The target is PanM, the aspartate 1-decarboxylase autocleavage activator from Motilimonas.

Target sequence: MRLSCFQANQIEPQLLIDLTKIYNISLVQAQDLVEDANQALFVAMFNDRHIAACKIKKSGATAQLVDFTVRDLTRRRGVGKFLLSQLEQTLAAEGIRQVELTDPNQASIAAFAAAMGYTFDQHVWTKAL

Starting minibinder: DDEEIYEKLKKKVEKIAEERGYTGLDESDLESIVEFIVDIQADSEEELYNIVDTISDEQIENYLEFFIEFPQ

Here is the predicted structure of the unmutated complex.
């Protein structure tokens, strides 16, 4: 698989360029994501470029996924599926027991979340790990 | 001209696909692959103008494999 997914531990120059395209985010904001122990940034990389990302906020054994975004590959559901599966495995290994998938537009993520095994709980899509 | 660059890149992608045994790709598939390459690999107009010469055959093959592995 030429597509790799991992937690970013620092903001490299190419990652910043790609994050600007994904989130329109400053260097300081990006550094906060990787430097705060209660936050994390997961990325998908293809041909030395970052094509998808997800911000994570951790609280106890729960992780909230924020701004789950796939670049030009929104028509390629497989990238989102791959990224979400990989981050779930990593979070489970860290002791996270529940994941919350959030999106300001709930209708836009419903089919994806359901396909990935999430259940809607009045306000948010959740999955036990 | 952006259209000329896209056509040259498409021909390069098609050549690699033929040489390396990627079959079943129609014109629409090739156009989609080219659009994806440009969107991901070209961070600036300068990179766009040079993309045909700078993208490697291995990188093109990675995009071909991606489109087969991640359809739709």
């Amino acid at each position: 698989m030429r597509l790799s997914c991992f937690q970013a531990n620092q903001i490299e120059p190419q990652l910043l360029i790609d994050l600007t395209k994904i989130y329109n985010i400053s260097l300081v904001q990006a550094q906060d994501l990787v430097e705060d122990a209660n936050q994390a940034l997961f990325v998908a990389m293809f041909n030395d470029r970052h094509i998808a990302a997800c911000k994570i906020k951790k609280s106890g054994a729960t992780a909230q996924l924020v701004d789950f975004t796939v670049r030009d590959l929104t028509r390629r559901r497989g990238v989102g599926k791959f990224l979400l599966s990989q981050l779930e495995q990593t979070l489970a290994a860290e002791g996270i027991r529940q994941v919350e998938l959030t999106d300001p537009n709930q209708a836009s993520i419903a089919a994806f979340a359901a396909a990935m095994g999430y259940t809607f709980d009045q306000h948010v899509w959740t999955k036990a790990l | 001209d952006d259209e000329e660059i896209y056509e040259k890149l498409k021909k390069k992608v098609e050549k690699i696909a033929e040489e390396r045994g990627y079959t079943g790709l129609d014109e629409s598939d090739l156009e989609s692959i080219v659009e994806f390459i440009v969107d991901i690999q070209a961070d600036s107009e300068e990179e766009l103008y040079n993309i045909v010469d700078t993208i490697s055959d291995e990188q093109i093959e990675n995009y071909l494999e991606f489109f087969i592995e991640f359809p739709q």

All structures and binding outcomes here are computed predictions, untested by experiment.

## Mutant 1: positions 35, 41 and 66

E35->S/Q41->K/F66->D is predicted to bind far more weakly than the starting design, which is retained. The mutant cannot be placed reliably on the target. Originally, binder F66 rests against target F46 and V79, binder Q41 makes a backbone hydrogen bond to target R49, and binder E35 has no lasting contact. Burying aspartate in a hydrophobic patch is a plausible cost, but the three changes are not separated.

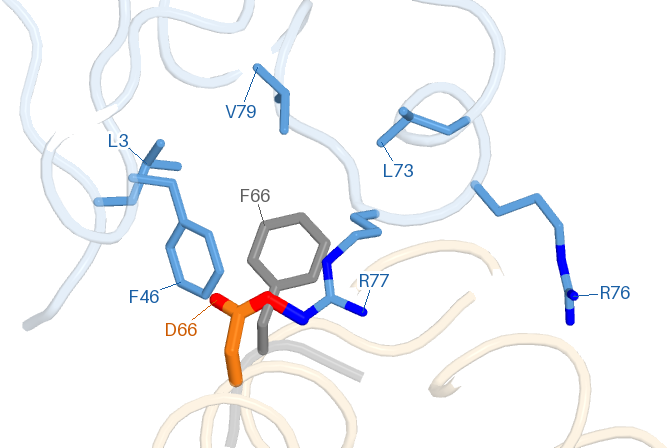
F66->D near target F46 and V79, with the old side chain gray, the new one orange and target residues blue. Each close-up shows one of several predicted models, with close polar atoms joined by dashes; the discussion ignores those that don't recur across predictions.

## Mutant 2: position 59

With Q59->K, predicted binding is much tighter, making this the best design so far. Like glutamine, the lysine in binder helix 4 contacts target N47 and makes a backbone hydrogen bond to it. Its positive charge adds a salt bridge with target D48, the likely source of the gain.

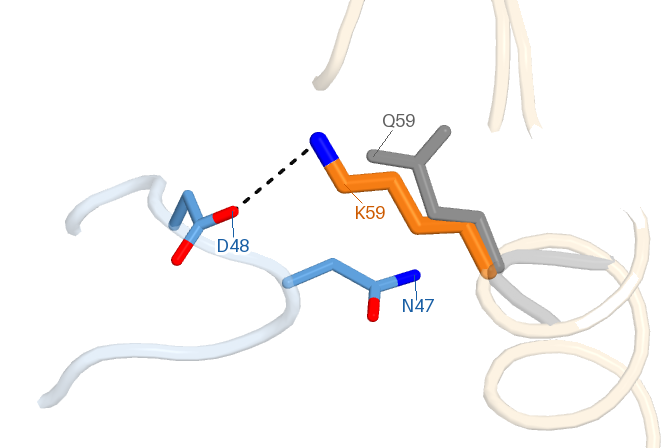
Q59->K beside target N47 and D48.

## Mutant 3: positions 40 and 61

I40->L/E61->R is predicted to bind more weakly than mutant 2 and is dropped. In binder helix 2, leucine preserves isoleucine's contacts with target R49 and I51 and also reaches R71. Binder position 61 has no steady partner either way. Packing against target T74, R77 and G78 is lost elsewhere, but neither change can be singled out.

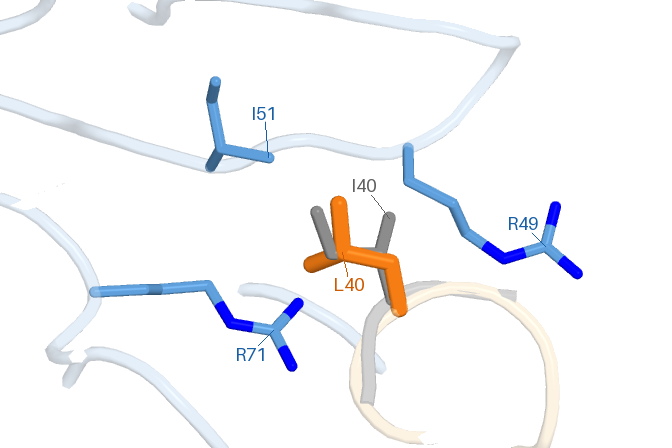
I40->L among target R49, I51 and R71.

## Mutant 4: position 61

E61->R alone also weakens predicted binding, so mutant 2 stands. Neither side chain steadily touches the target, although binder F70 loses a backbone hydrogen bond to target R77. Added positive charge may suit this arginine-rich site poorly, but direct contacts offer no explanation.

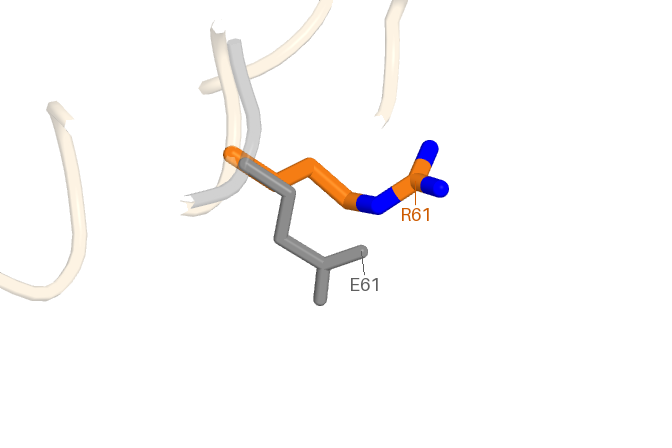
E61->R, with no target residue near enough to draw.

## Mutant 5: positions 15, 67 and 70

K15->R/F67->V/F70->N is predicted to bind more tightly and becomes the best design so far. Binder position 15 has no regular target contact, and valine at 67 lies against target R77 as phenylalanine does. In the binder's terminal loop, N70 gives up phenylalanine's contacts with target L3, G78, V79 and F82 but retains the packing and backbone hydrogen bond with R77. That broad hydrophobic contact appears dispensable, though the gain belongs to the changes as a group.

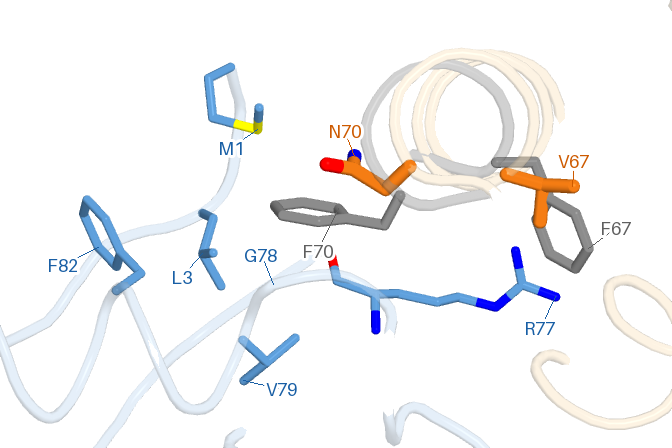
F70->N and F67->V near target L3, R77, G78, V79 and F82.

## Mutant 6: position 72

Q72->Y is predicted to bind more weakly than mutant 5 and is set aside. At the binder's last position, both side chains lie against target R77, but only glutamine hydrogen-bonds to the backbone of target R75. The ring apparently cannot make up for that bond.

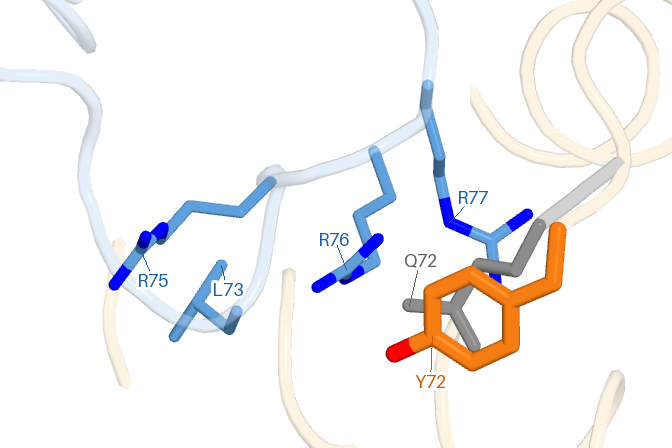
Q72->Y beside target R75, R76 and R77.

## Mutant 7: position 67

V67->Y makes predicted binding much weaker, so valine stays. Tyrosine still touches target R77, but binder D39 and I40 lose their backbone hydrogen bonds to target K21 as other polar contacts form. The bulkier side chain may shift the binder's seating; its own contact does not explain so large a loss.

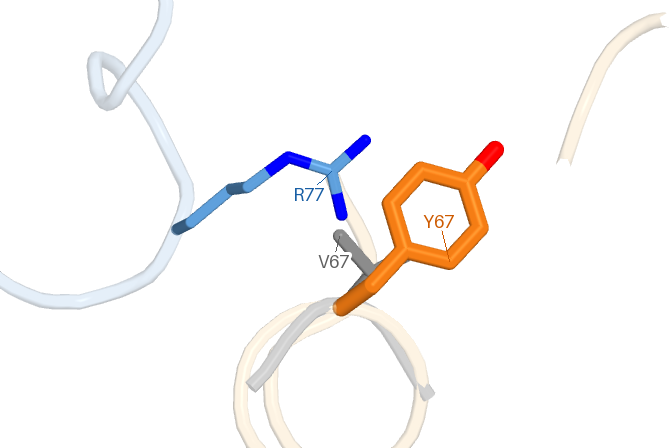
V67->Y next to target R77.

## Mutant 8: positions 36 and 71

The pair F36->L/P71->N is predicted to bind more weakly and is not kept. From binder helix 2, F36 spans target L73, T74 and R77, whereas leucine reaches only L73. Binder position 71 merely grazes the target in either form. Reduced coverage at 36 could matter, as could losing proline's rigidity in the loop.

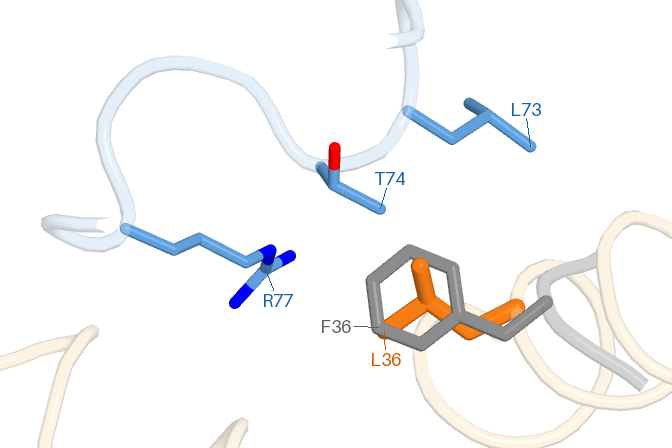
F36->L near target L73, T74 and R77.

## Mutant 9: positions 63, 66 and 70

For Y63->I/F66->L/N70->M, the prediction is weaker binding, leaving mutant 5 in place. Both smaller helix 4 residues still meet target F46, but I63 loses target N47, and L66 loses target R77 and V79. Binder M70 touches target G78 instead of hydrogen-bonding to R77. Any of these losses could contribute.

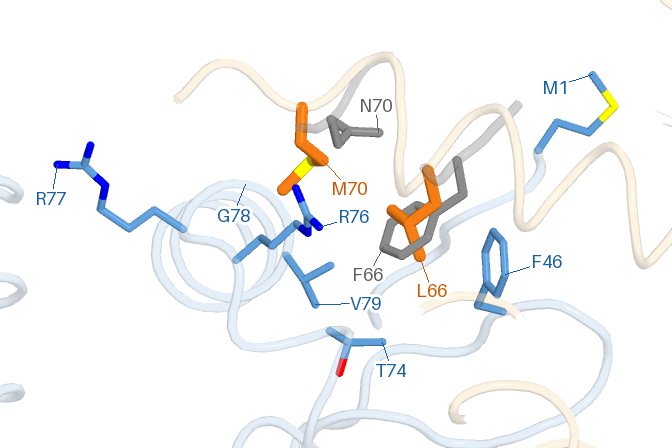
F66->L and N70->M around target F46, R77, G78 and V79.

## Mutant 10: positions 27 and 35

E27->D/E35->A leaves predicted binding essentially unchanged and is not carried forward. Binder position 27 has no persistent contact, and alanine at 35 only brushes target L73, against which glutamate packs. That contact seems to contribute little.

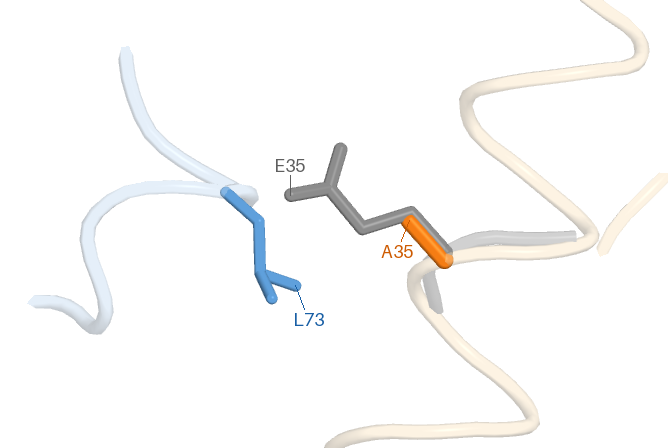
E35->A beside target L73.

## Mutant 11: position 59

The reversion K59->Q is predicted to bind more weakly, so lysine remains. Glutamine maintains the contacts with target N47 but cannot form the salt bridge with target D48. Together with mutant 2, this supports the value of the charge pair in two different backgrounds.

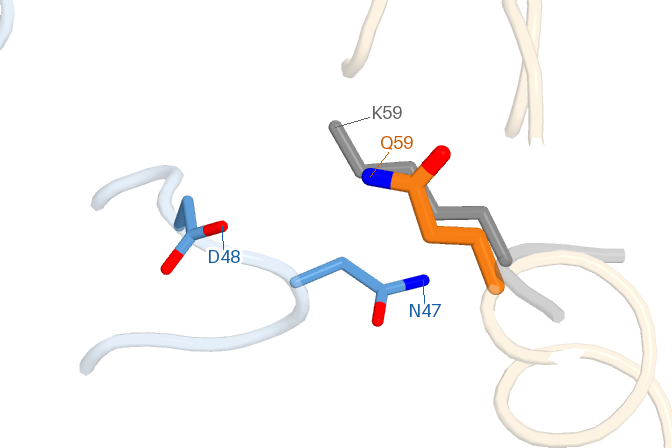
K59->Q beside target N47 and D48.

## Mutant 12: positions 40 and 67

I40->Y/V67->E weakens predicted binding relative to mutant 5 and is discarded. Binder Y40 reaches target R71 and T74 and hydrogen-bonds to the backbone of L73, while binder E67 forms a salt bridge with target R77. However, binder F36 loses its packing against target L73 and R77. Attractive new contacts may come at the expense of existing ones.

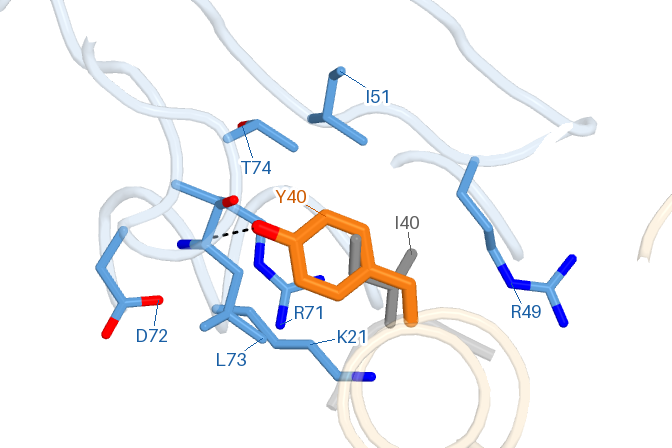
I40->Y among target R49, I51, R71, L73 and T74.

## Mutant 13: positions 41 and 70

Q41->E/N70->W is predicted to bind far more weakly, and neither change is kept. Glutamate lacks the amide donor of binder Q41, and the hydrogen bond to the backbone of target N47 disappears. Tryptophan spreads across target M1, L3, G78 and V79 but abandons R77. The added hydrophobic contact seems a poor exchange for these polar interactions.

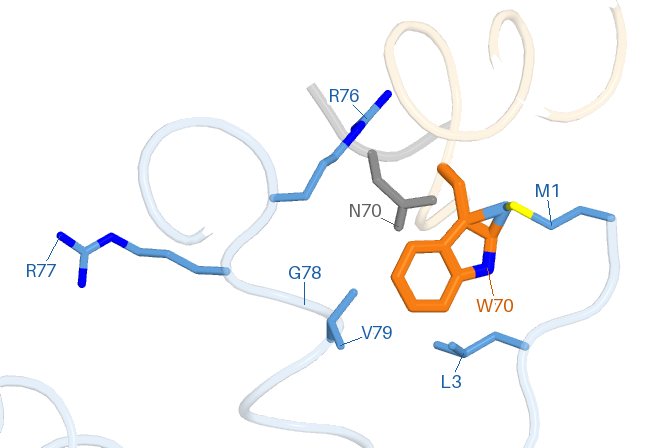
N70->W near target M1, L3, R77, G78 and V79.

## Mutant 14: position 70

With N70->I alone, predicted binding is much weaker, so asparagine stays. Isoleucine lies against target R77 without the backbone hydrogen bond, which methionine and tryptophan also lack. Since the original phenylalanine can make this bond, a loop geometry that permits it may matter more than polarity itself.

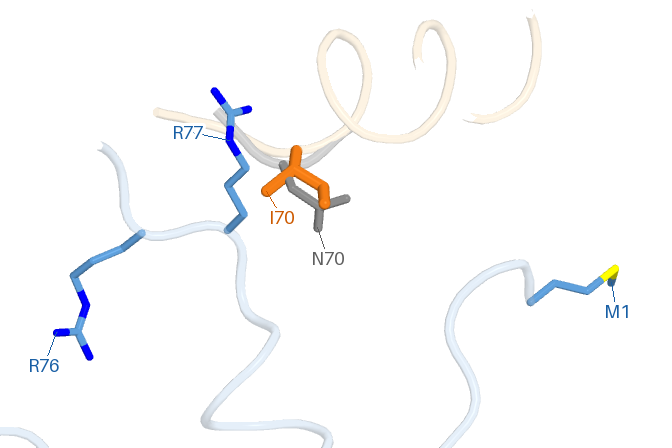
N70->I near target M1, R76 and R77.

## Mutant 15: positions 62, 63 and 66

N62->W/Y63->M/F66->M is predicted to bind far more weakly than mutant 5, which remains the best design so far. All three new helix 4 side chains contact target F46. Yet W62 loses asparagine's hydrogen bonds to target R2 and N47, M63 loses target N47, and M66 loses target V79. Covering target F46 seems insufficient without engaging its polar neighbours.

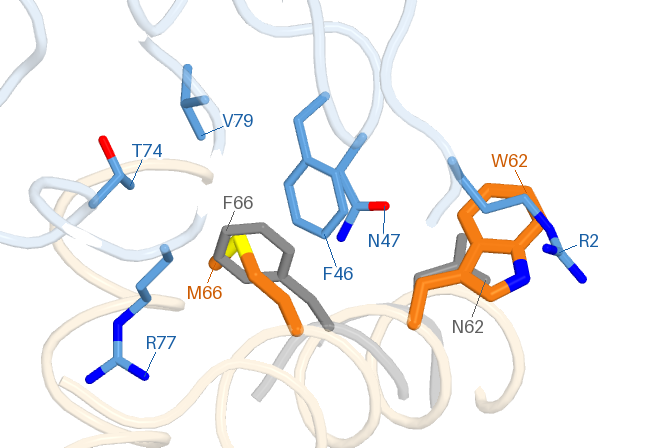
N62->W and F66->M around target R2, F46, N47, R77 and V79.

## Mutant 16: positions 36 and 66

F36->M/F66->L is predicted to bind more tightly, and both changes are kept. Binder M36 holds target L73 and T74 but releases R77, while binder L66 holds target F46 and R77 but releases V79. Elsewhere, binder D39 gains a salt bridge with target R71, and hydrogen bonds form to target R49 and Q14. These also appear in mutants predicted to be weaker, so they cannot alone explain the gain. The two non-aromatic side chains may simply fit better together.

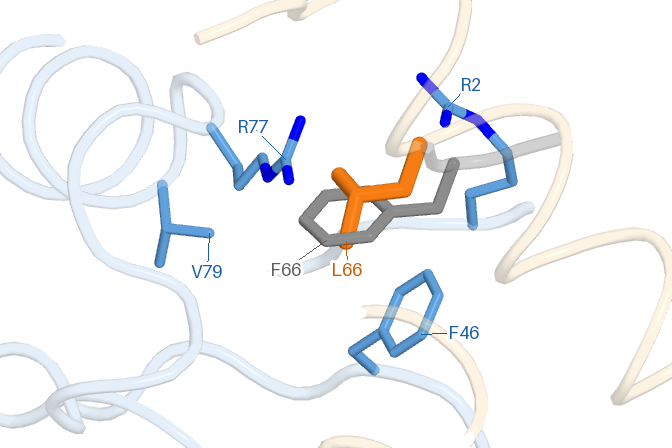
F66->L near target F46, R77 and V79.

## What PanM wants from a binder

The best design overall is mutant 16, carrying K15->R/F36->M/Q59->K/F66->L/F67->V/F70->N. Its interface is confidently modelled, and it is predicted to bind far more tightly than the start.

Final sequence: DDEEIYEKLKKKVERIAEERGYTGLDESDLESIVEMIVDIQADSEEELYNIVDTISDEKIENYLELVIENPQ

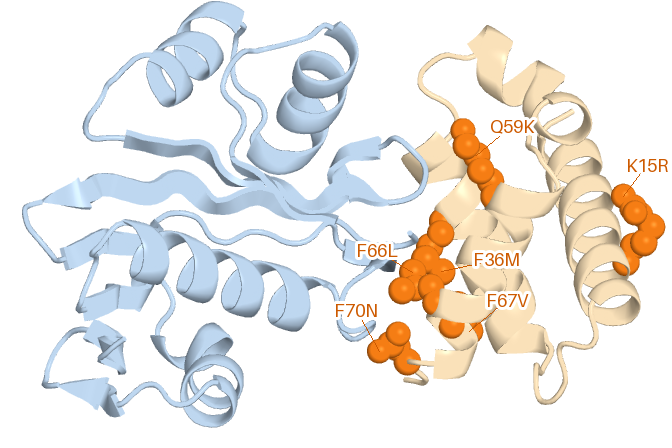
The final complex, with the target pale blue, the binder pale orange and side chains that differ from the start as orange spheres.

On binder helix 4, the predictions favor lysine at 59 opposite target D48, and valine over tyrosine at 67. Binder N62, Y63 and a hydrophobic residue at 66 cover target F46, with N62 also hydrogen-bonding to target N47, although these positions are changed only in combinations. In the terminal loop, the favored residues are N70 and Q72, amides that hydrogen-bond to the target backbone at R77 and R75.

On helix 2, the favored design sets M36 against target L73 and T74, I40 against target R49 and I51, and Q41 against the backbone of target N47. The binder's acidic D39 and D43, never varied, pair with target R71 and with target K21 and R49, respectively.

The predictions disfavor arginine at binder position 61, tyrosine at 67 or 72, and replacements at 70 that sacrifice the hydrogen bond to target R77. Less certainly, they argue against a charge at 41 or 66.